# Shaping a minibinder for a putative T6SS immunity lipoprotein

How can a small helical protein cover greasy side chains while also satisfying the charged and polar groups beside them? This site on a putative T6SS immunity periplasmic lipoprotein from Enterobacteriaceae poses that problem, mixing leucines and isoleucines with acids and amides.

Target sequence: MRGYRVRSSKIIIVLASCIFFTGCPGTNGIDIGKWRTVSVDSQRVCYSFDKSDLLNDYHIGLNESGKDTVLTDSGYYPVHLSYPDTCININLKPGNQYYTVYKLNGVKYRYEFIIDNTWNVLSLKQGLK

Starting 72-residue binder: QSKAELVQKALGNMSPSRQRDFYEFLQYLAEKEANGEEPSEDDEEQDYRFRVMLAAAATDPEDLKEFKAEFL

Here is the predicted structure of the unmutated complex.
């Protein structure tokens, strides 16, 4: 009940407040990949539209509090996909929190997003598309 | 409609587990404030993630538009 002085109408106003993840701040030194957006629509996720790009692996999952569900991945062996095969057929749904981790041209990337009810893809990291 | 009503409506559309996570985060922030601590950069990131999740929970397109304008 400390901080009780903050009324319920101002709960979101503490948005300028610090965040403490259950883990330590400052990353932990684990390579989780660079942030890079991917193209998402109702029928597919596209990692690149550039024919010179090489997709080496991918992983798409669904996050729900306390549970991670793998939706699809490239499997145990590296792949070597170029556009248009850098587009993975998958039907994602509004309201779900998704993540993808992939390697493009040998570089590891990540993207976390949620889809709103008008099918806009919203990045879960501020200041990044 | 007030900012609080907008947030409460969106929150009501979230799963119970996501609602619990949001309330636990608010409790964490309240305790931090009570202890005189300032928010960290990671705290600000988590706060933004909750704002985006609430926007995505809005079912009324006008509420979604208003939420984005007020909080994103």
């Amino acid at each position: 009940m400390r901080g009780y002085r903050v009324r319920s109408s101002k709960i979101i106003i503490v948005l300028a407040s610090c965040i403490f993840f259950t883990g330590c701040p400052g990353t932990n030194g684990i390579d989780i990949g660079k942030w890079r957006t991917v193209s998402v629509d109702s029928q597919r996720v596209c990692y690149s539209f550039d024919k010179s790009d090489l997709l080496n692996d991918y992983h798409i999952g669904l996050n729900e509090s306390g549970k991670d569900t793998v939706l699809t991945d490239s499997g145990y062996y590296p792949v070597h996909l170029s556009y248009p095969d850098t587009c993975i057929n998958i039907n994602l749904k509004p309201g779900n929190q998704y993540y993808t981790v992939y390697k493009l041209n040998g570089v590891k990337y990540r993207y976390e997003f949620i889809i709103d009810n008008t099918w806009n893809v919203l990045s879960l990291k501020q200041g990044l598309k | 409609q007030s900012k609080a009503e907008l947030v409460q409506k969106a929150l009501g559309n979230m799963s119970p587990s996501r609602q619990r996570d949001f309330y636990e985060f608010l409790q964490y922030l309240a305790e931090k404030e009570a202890n005189g601590e300032e928010p960290s950069e990671d705290d600000e990131e988590q706060d933004y993630r909750f704002r985006v999740m609430l926007a995505a929970a809005a079912t009324d397109p006008e509420d979604l538009k208003e939420f984005k304008a007020e909080f994103l």

All structures and outcomes here are computed predictions, and none has been checked by experiment. Each step mutates the parent sequence, meaning the best design so far, and is compared with it.

## 1. Q27Y/D47W

What happens when aromatic rings replace polar side chains in binder helices 2 and 3?

Prediction: Q27Y/D47W scores below the parent sequence. Binder Gln27 has no steady target contact, while Asp47 rests against target Leu15. Tryptophan might seem a good partner for leucine, but the variant cannot be placed reliably, and neither mutation can be singled out.

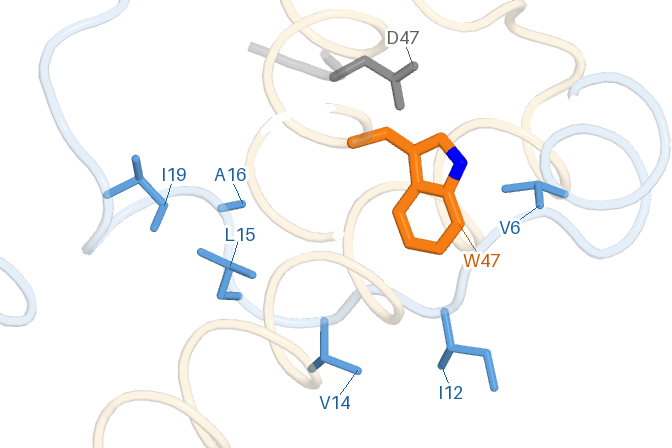
D47W near target Ile12, Leu15 and Ile19, with the old side chain gray, the new one orange and target residues blue. Each close-up shows one of several predicted models, with close polar atoms joined by dashes; the text counts only contacts that most of the models share.

## 2. E31P

How does binder helix 2 respond to proline?

Prediction: E31P is expected to be a weaker binder. The original glutamate has no lasting target partner, yet the variant's binding position is uncertain. Proline lacks a backbone amide hydrogen and may disrupt the helix.

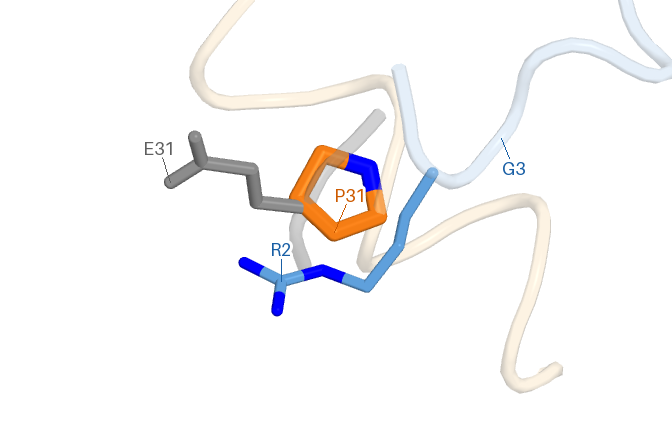
E31P overlaid on the parent's pose, near target Arg2 and Gly3.

## 3. R51A/L64S

What follows from smaller side chains in binder helices 3 and 4?

Prediction: The pair scores below the parent. Binder Arg51 only grazes target Gln126, whereas Leu64 lies against target Asp116 and Thr118. Losing the leucine's packing is a plausible cause, but the mutations come together and yield no dependable complex.

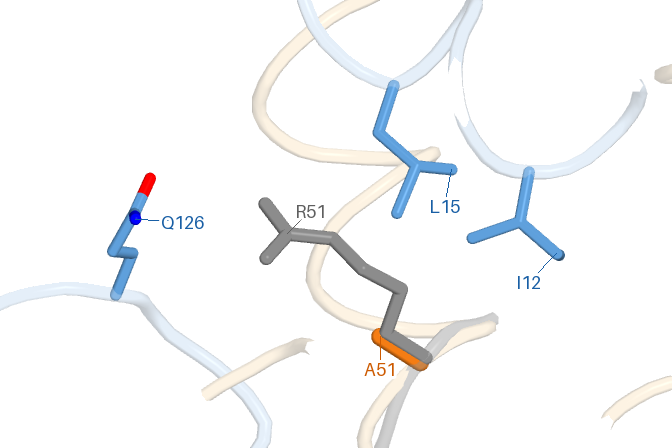
R51A overlaid on the parent's pose, near target Ile12, Leu15 and Gln126.

## 4. P39Q/V52L

How does the binder fare with glutamine in a loop and leucine in helix 3?

Prediction: Weaker binding is expected. Binder Pro39 makes no steady contact, but Val52 nestles against target Leu122 and Leu124. The variant has no clear docking position. Leucine may be too long for that patch, or removing proline may loosen the loop.

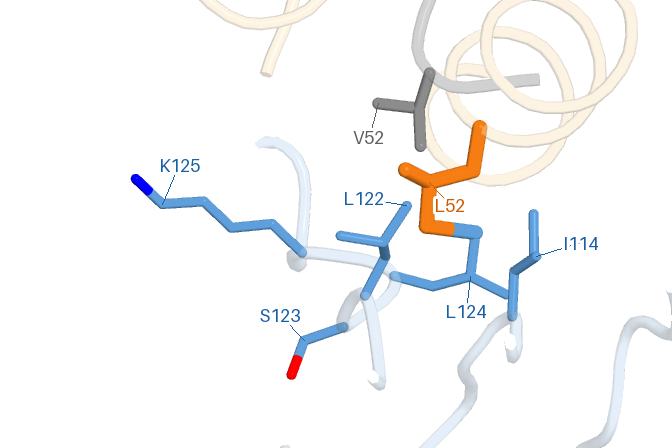
V52L with target Ile114, Leu122 and Leu124.

## 5. A58I/T59K

What do isoleucine and lysine do side by side in the binder loop after helix 3?

Prediction: A58I/T59K scores above the starting design and becomes the parent sequence. Binder position 58 keeps its backbone hydrogen bond to target Asn117, which position 59 still only brushes. The binder shifts, bringing its Val7 and Leu26 onto target Leu15 and its Phe71 onto target Ile11. This added hydrophobic packing may explain the gain.

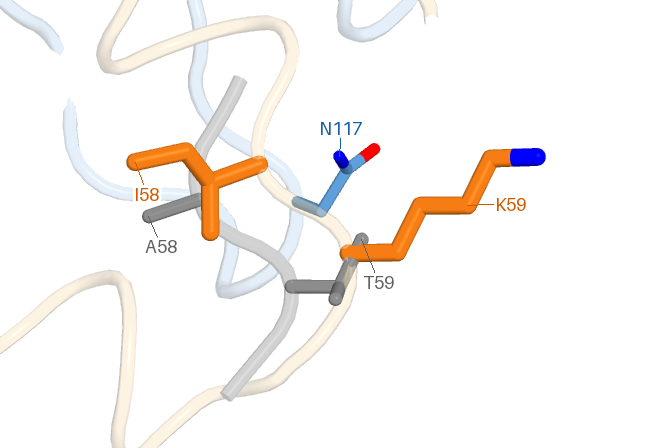
A58I/T59K beside target Asn117.

## 6. L29M

Does exchanging leucine for flexible methionine in binder helix 2 matter?

Prediction: L29M scores about level with the parent and is not kept. Neither side chain steadily engages the target, consistent with a tolerated hydrophobic swap.

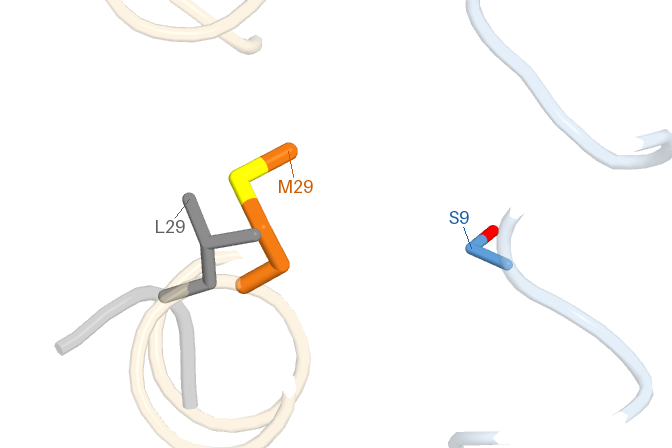
L29M with target Ser9.

## 7. Y23Q/L64F

What if binder helix 2 loses a ring while helix 4 gains one?

Prediction: The variant is expected to be a far weaker binder. In the parent, Tyr23 skims target Ser17 and Phe20, and Leu64 meets target Asp116. The new contacts cannot be assigned. Both serine and phenylalanine at binder position 64 accompany losses, suggesting that leucine's size suits it, although neither is tested alone.

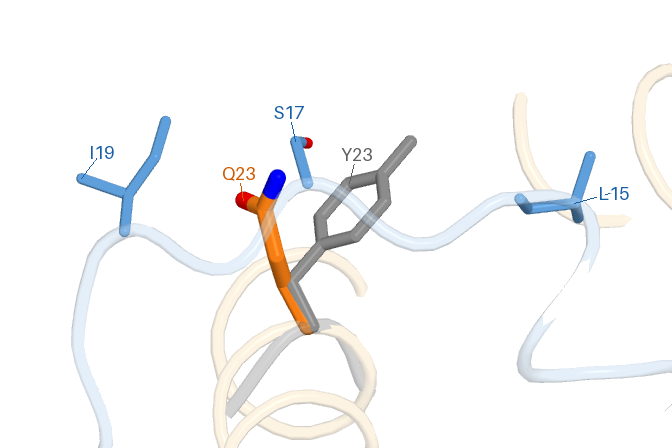
Y23Q overlaid on the parent's pose, near target Leu15, Ser17 and Ile19.

## 8. D21A/E24N/Y28W

What comes of removing two acids and enlarging a ring in binder helix 2?

Prediction: Expected binding is essentially unchanged, and the parent stays. Binder position 21 loses its hydrogen bond to target Ser65, position 28 leaves target Cys24, and Leu26 leaves target Leu15. Binder Asn24 keeps the glutamate's contact with target Thr22 and adds a hydrogen bond, perhaps offsetting those losses.

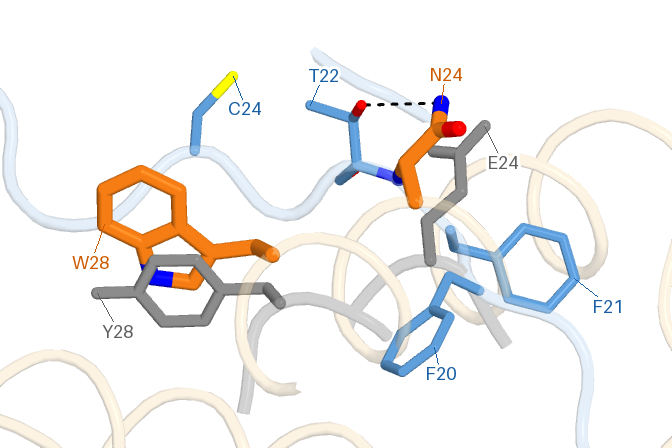
E24N/Y28W with target Phe20, Phe21, Thr22 and Cys24.

## 9. E24S/F25E/F71V

How does the binder respond when one glutamate and two phenylalanines are replaced across helices 2 and 4?

Prediction: It scores far below the parent. Binder Glu24 originally touches target Thr22 and Phe71 touches target Ile11, while Phe25 has no steady target partner. No trustworthy arrangement emerges afterward. Shorter side chains may lose packing, or a charge at position 25 may unsettle the binder's fold.

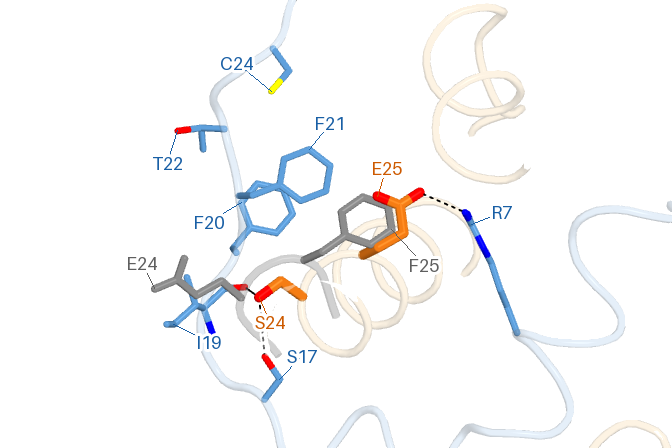
E24S/F25E with target Ile19, Phe20, Phe21 and Thr22.

## 10. Y23L

What is the effect of leucine in place of tyrosine in binder helix 2?

Prediction: Y23L is expected to be a stronger binder and is carried forward. The tyrosine's faint contacts with target Ser17 and Phe20 disappear, and leucine forms no steady replacements. The binder also moves, taking its Phe71 off target Ile11. These contacts do not explain the improvement.

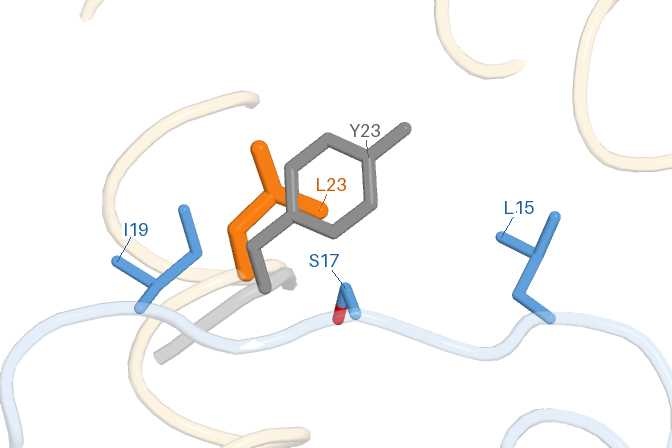
Y23L with target Leu15, Ser17 and Ile19.

## 11. A56M

What happens when alanine grows to methionine near the end of binder helix 3?

Prediction: A56M scores far below the parent. Binder Ala56 sits against target Ile114 while its backbone hydrogen-bonds to target Asn117. With methionine, the complex becomes uncertain. The longer side chain probably prevents the close approach that this bond requires.

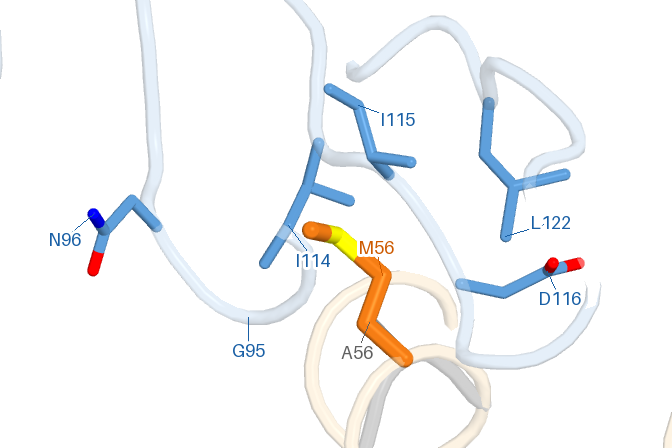
A56M overlaid on the parent's pose, near target Ile114, Asp116 and Leu122.

## 12. E31I

How does isoleucine compare with glutamate in binder helix 2?

Prediction: E31I scores below the parent. Neither residue holds a target contact, and the shifted binder even gains a salt bridge from its Arg18 to target Glu64, so contacts leave the loss unexplained. Both isoleucine and proline favor helices less than glutamate does, which could account for both results here.

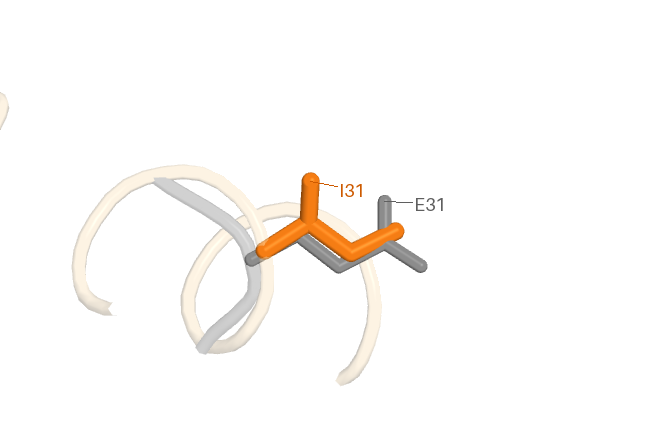
E31I with the parent overlaid on the new pose and no target residue close enough to draw.

## 13. D47M/Y48H

What do neighboring methionine and histidine mutations bring to binder helix 3?

Prediction: The variant roughly ties with the parent, which is retained. Binder position 47 lacks a steady contact before and after. His48 preserves the tyrosine's packing against target Leu124, Lys125 and Gln126 and adds a hydrogen bond to the backbone of target Ser123. A shift also pairs binder Arg18 with target Glu64 and binder Val52 with target Ile114, without evident benefit.

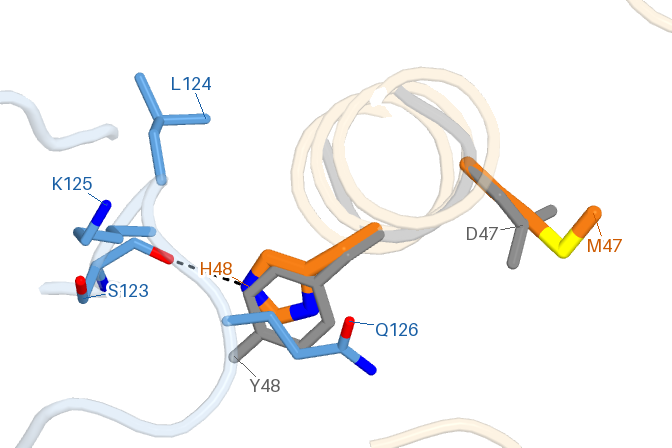
D47M/Y48H near target Ser123 through Gln126, with the parent overlaid on the new pose.

## 14. S17N/E38P

What results from asparagine in binder helix 2 and proline in the following loop?

Prediction: Stronger binding is expected, and both mutations join the parent sequence. Binder Ser17 hydrogen-bonds to target Ser65, whereas Asn17 only brushes target Glu64 and Ser65. As the binder repositions, its Asp21 takes over that bond. Binder position 38 has no steady contact either way. Proline might stiffen the loop, but its effect is not isolated.

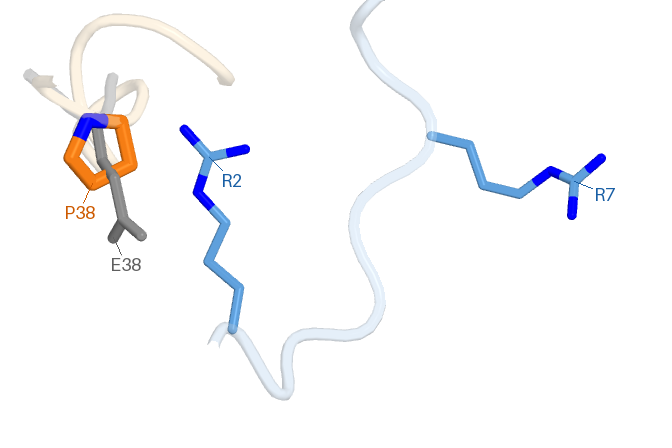
E38P with target Arg2 and Arg7.

## 15. K3G/F25L/Q27M

How does glycine in binder helix 1 combine with leucine and methionine in helix 2?

Prediction: The combination scores far below the parent. None of the original residues steadily touches the target. Afterward, only Leu25 does, meeting target Ile13, while a shift brings binder Glu44 to target Tyr4 and binder Pro61 to target Thr118. These gains do not explain the drop, which may reflect a less stable fold.

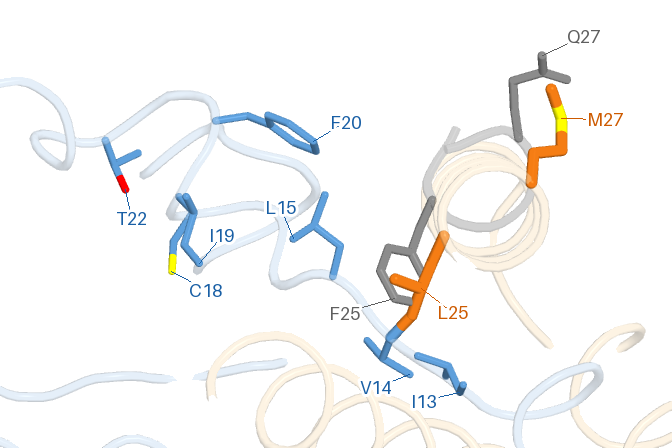
F25L/Q27M with target Ile13, Leu15 and Ile19.

## 16. K3E/Q8M/F25I

What about a charge reversal and methionine in binder helix 1, plus isoleucine in helix 2?

Prediction: A far weaker binder is expected. The replaced residues have no lasting target contacts, and the variant cannot be docked with confidence. Every replacement of binder Phe25 so far accompanies a large loss, hinting at a structural role, though other mutations are always present.

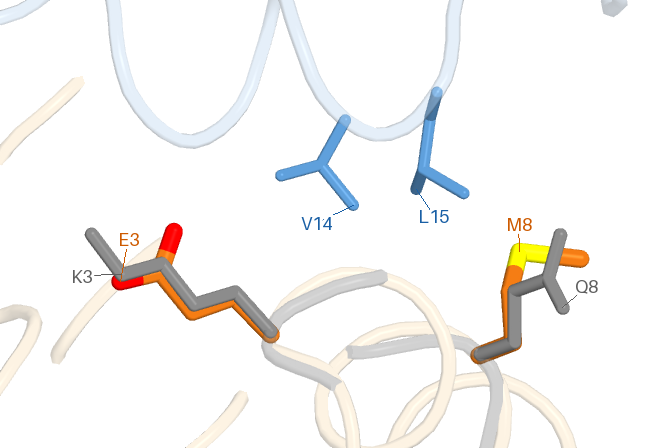
K3E/Q8M overlaid on the parent's pose, near target Val14 and Leu15.

## 17. A10G/G12A/F22W

What happens when alanine and glycine trade places in binder helix 1 and tryptophan enters helix 2?

Prediction: This variant scores above the parent and is kept. None of these positions steadily contacts the target before or after. The binder resettles with its Pro61 against target Thr118, so the benefit may be indirect, perhaps through internal packing. No single mutation can be credited.

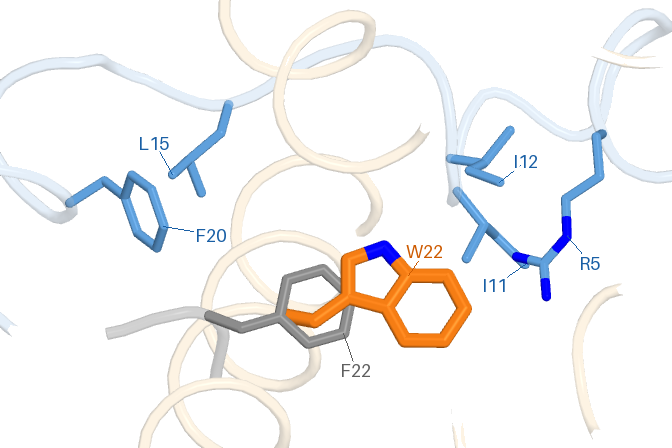
F22W with target Ile11, Ile12, Leu15 and Phe20.

## The resulting design

The best design comes from step 17 and carries A10G/G12A/S17N/F22W/Y23L/E38P/A58I/T59K. It scores far above the start, and its interface is predicted with confidence.

Final sequence: QSKAELVQKGLANMSPNRQRDWLEFLQYLAEKEANGEPPSEDDEEQDYRFRVMLAAAIKDPEDLKEFKAEFL

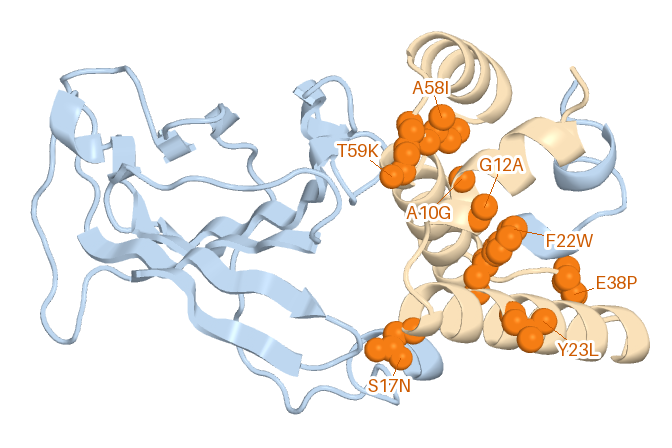
The final complex, with the target pale blue, the binder pale orange and side chains that differ from the start as orange spheres.

## What this target wants

The predictions favor an interface centered on binder helix 3. Compact, hydrophobic Val52 covers target Leu122 and Leu124, and small Ala56 fits against target Ile114. A ring at binder position 48 lies along target Lys125 and Gln126, with histidine apparently tolerated in place of tyrosine. The backbones of binder Ala56 and Ile58 hydrogen-bond to target Asn117.

Positive side chains answer the target's acids: binder Arg49 pairs with target Glu112, and binder Lys68 with target Asp116. Nonpolar binder Pro61 and Leu64 cover target Thr118. Elsewhere, binder Leu26 and Asp47 meet target Ile11 and Ile13 respectively, and binder Arg18 hydrogen-bonds to the backbone of target Gly95.

The predictions favor preserving the central side chains and adjusting the surrounding scaffold. They disfavor bulk at binder position 56 and proline or isoleucine at 31. Less certainly, because those mutations come in groups, they argue against replacing binder Phe25, Val52 or Leu64.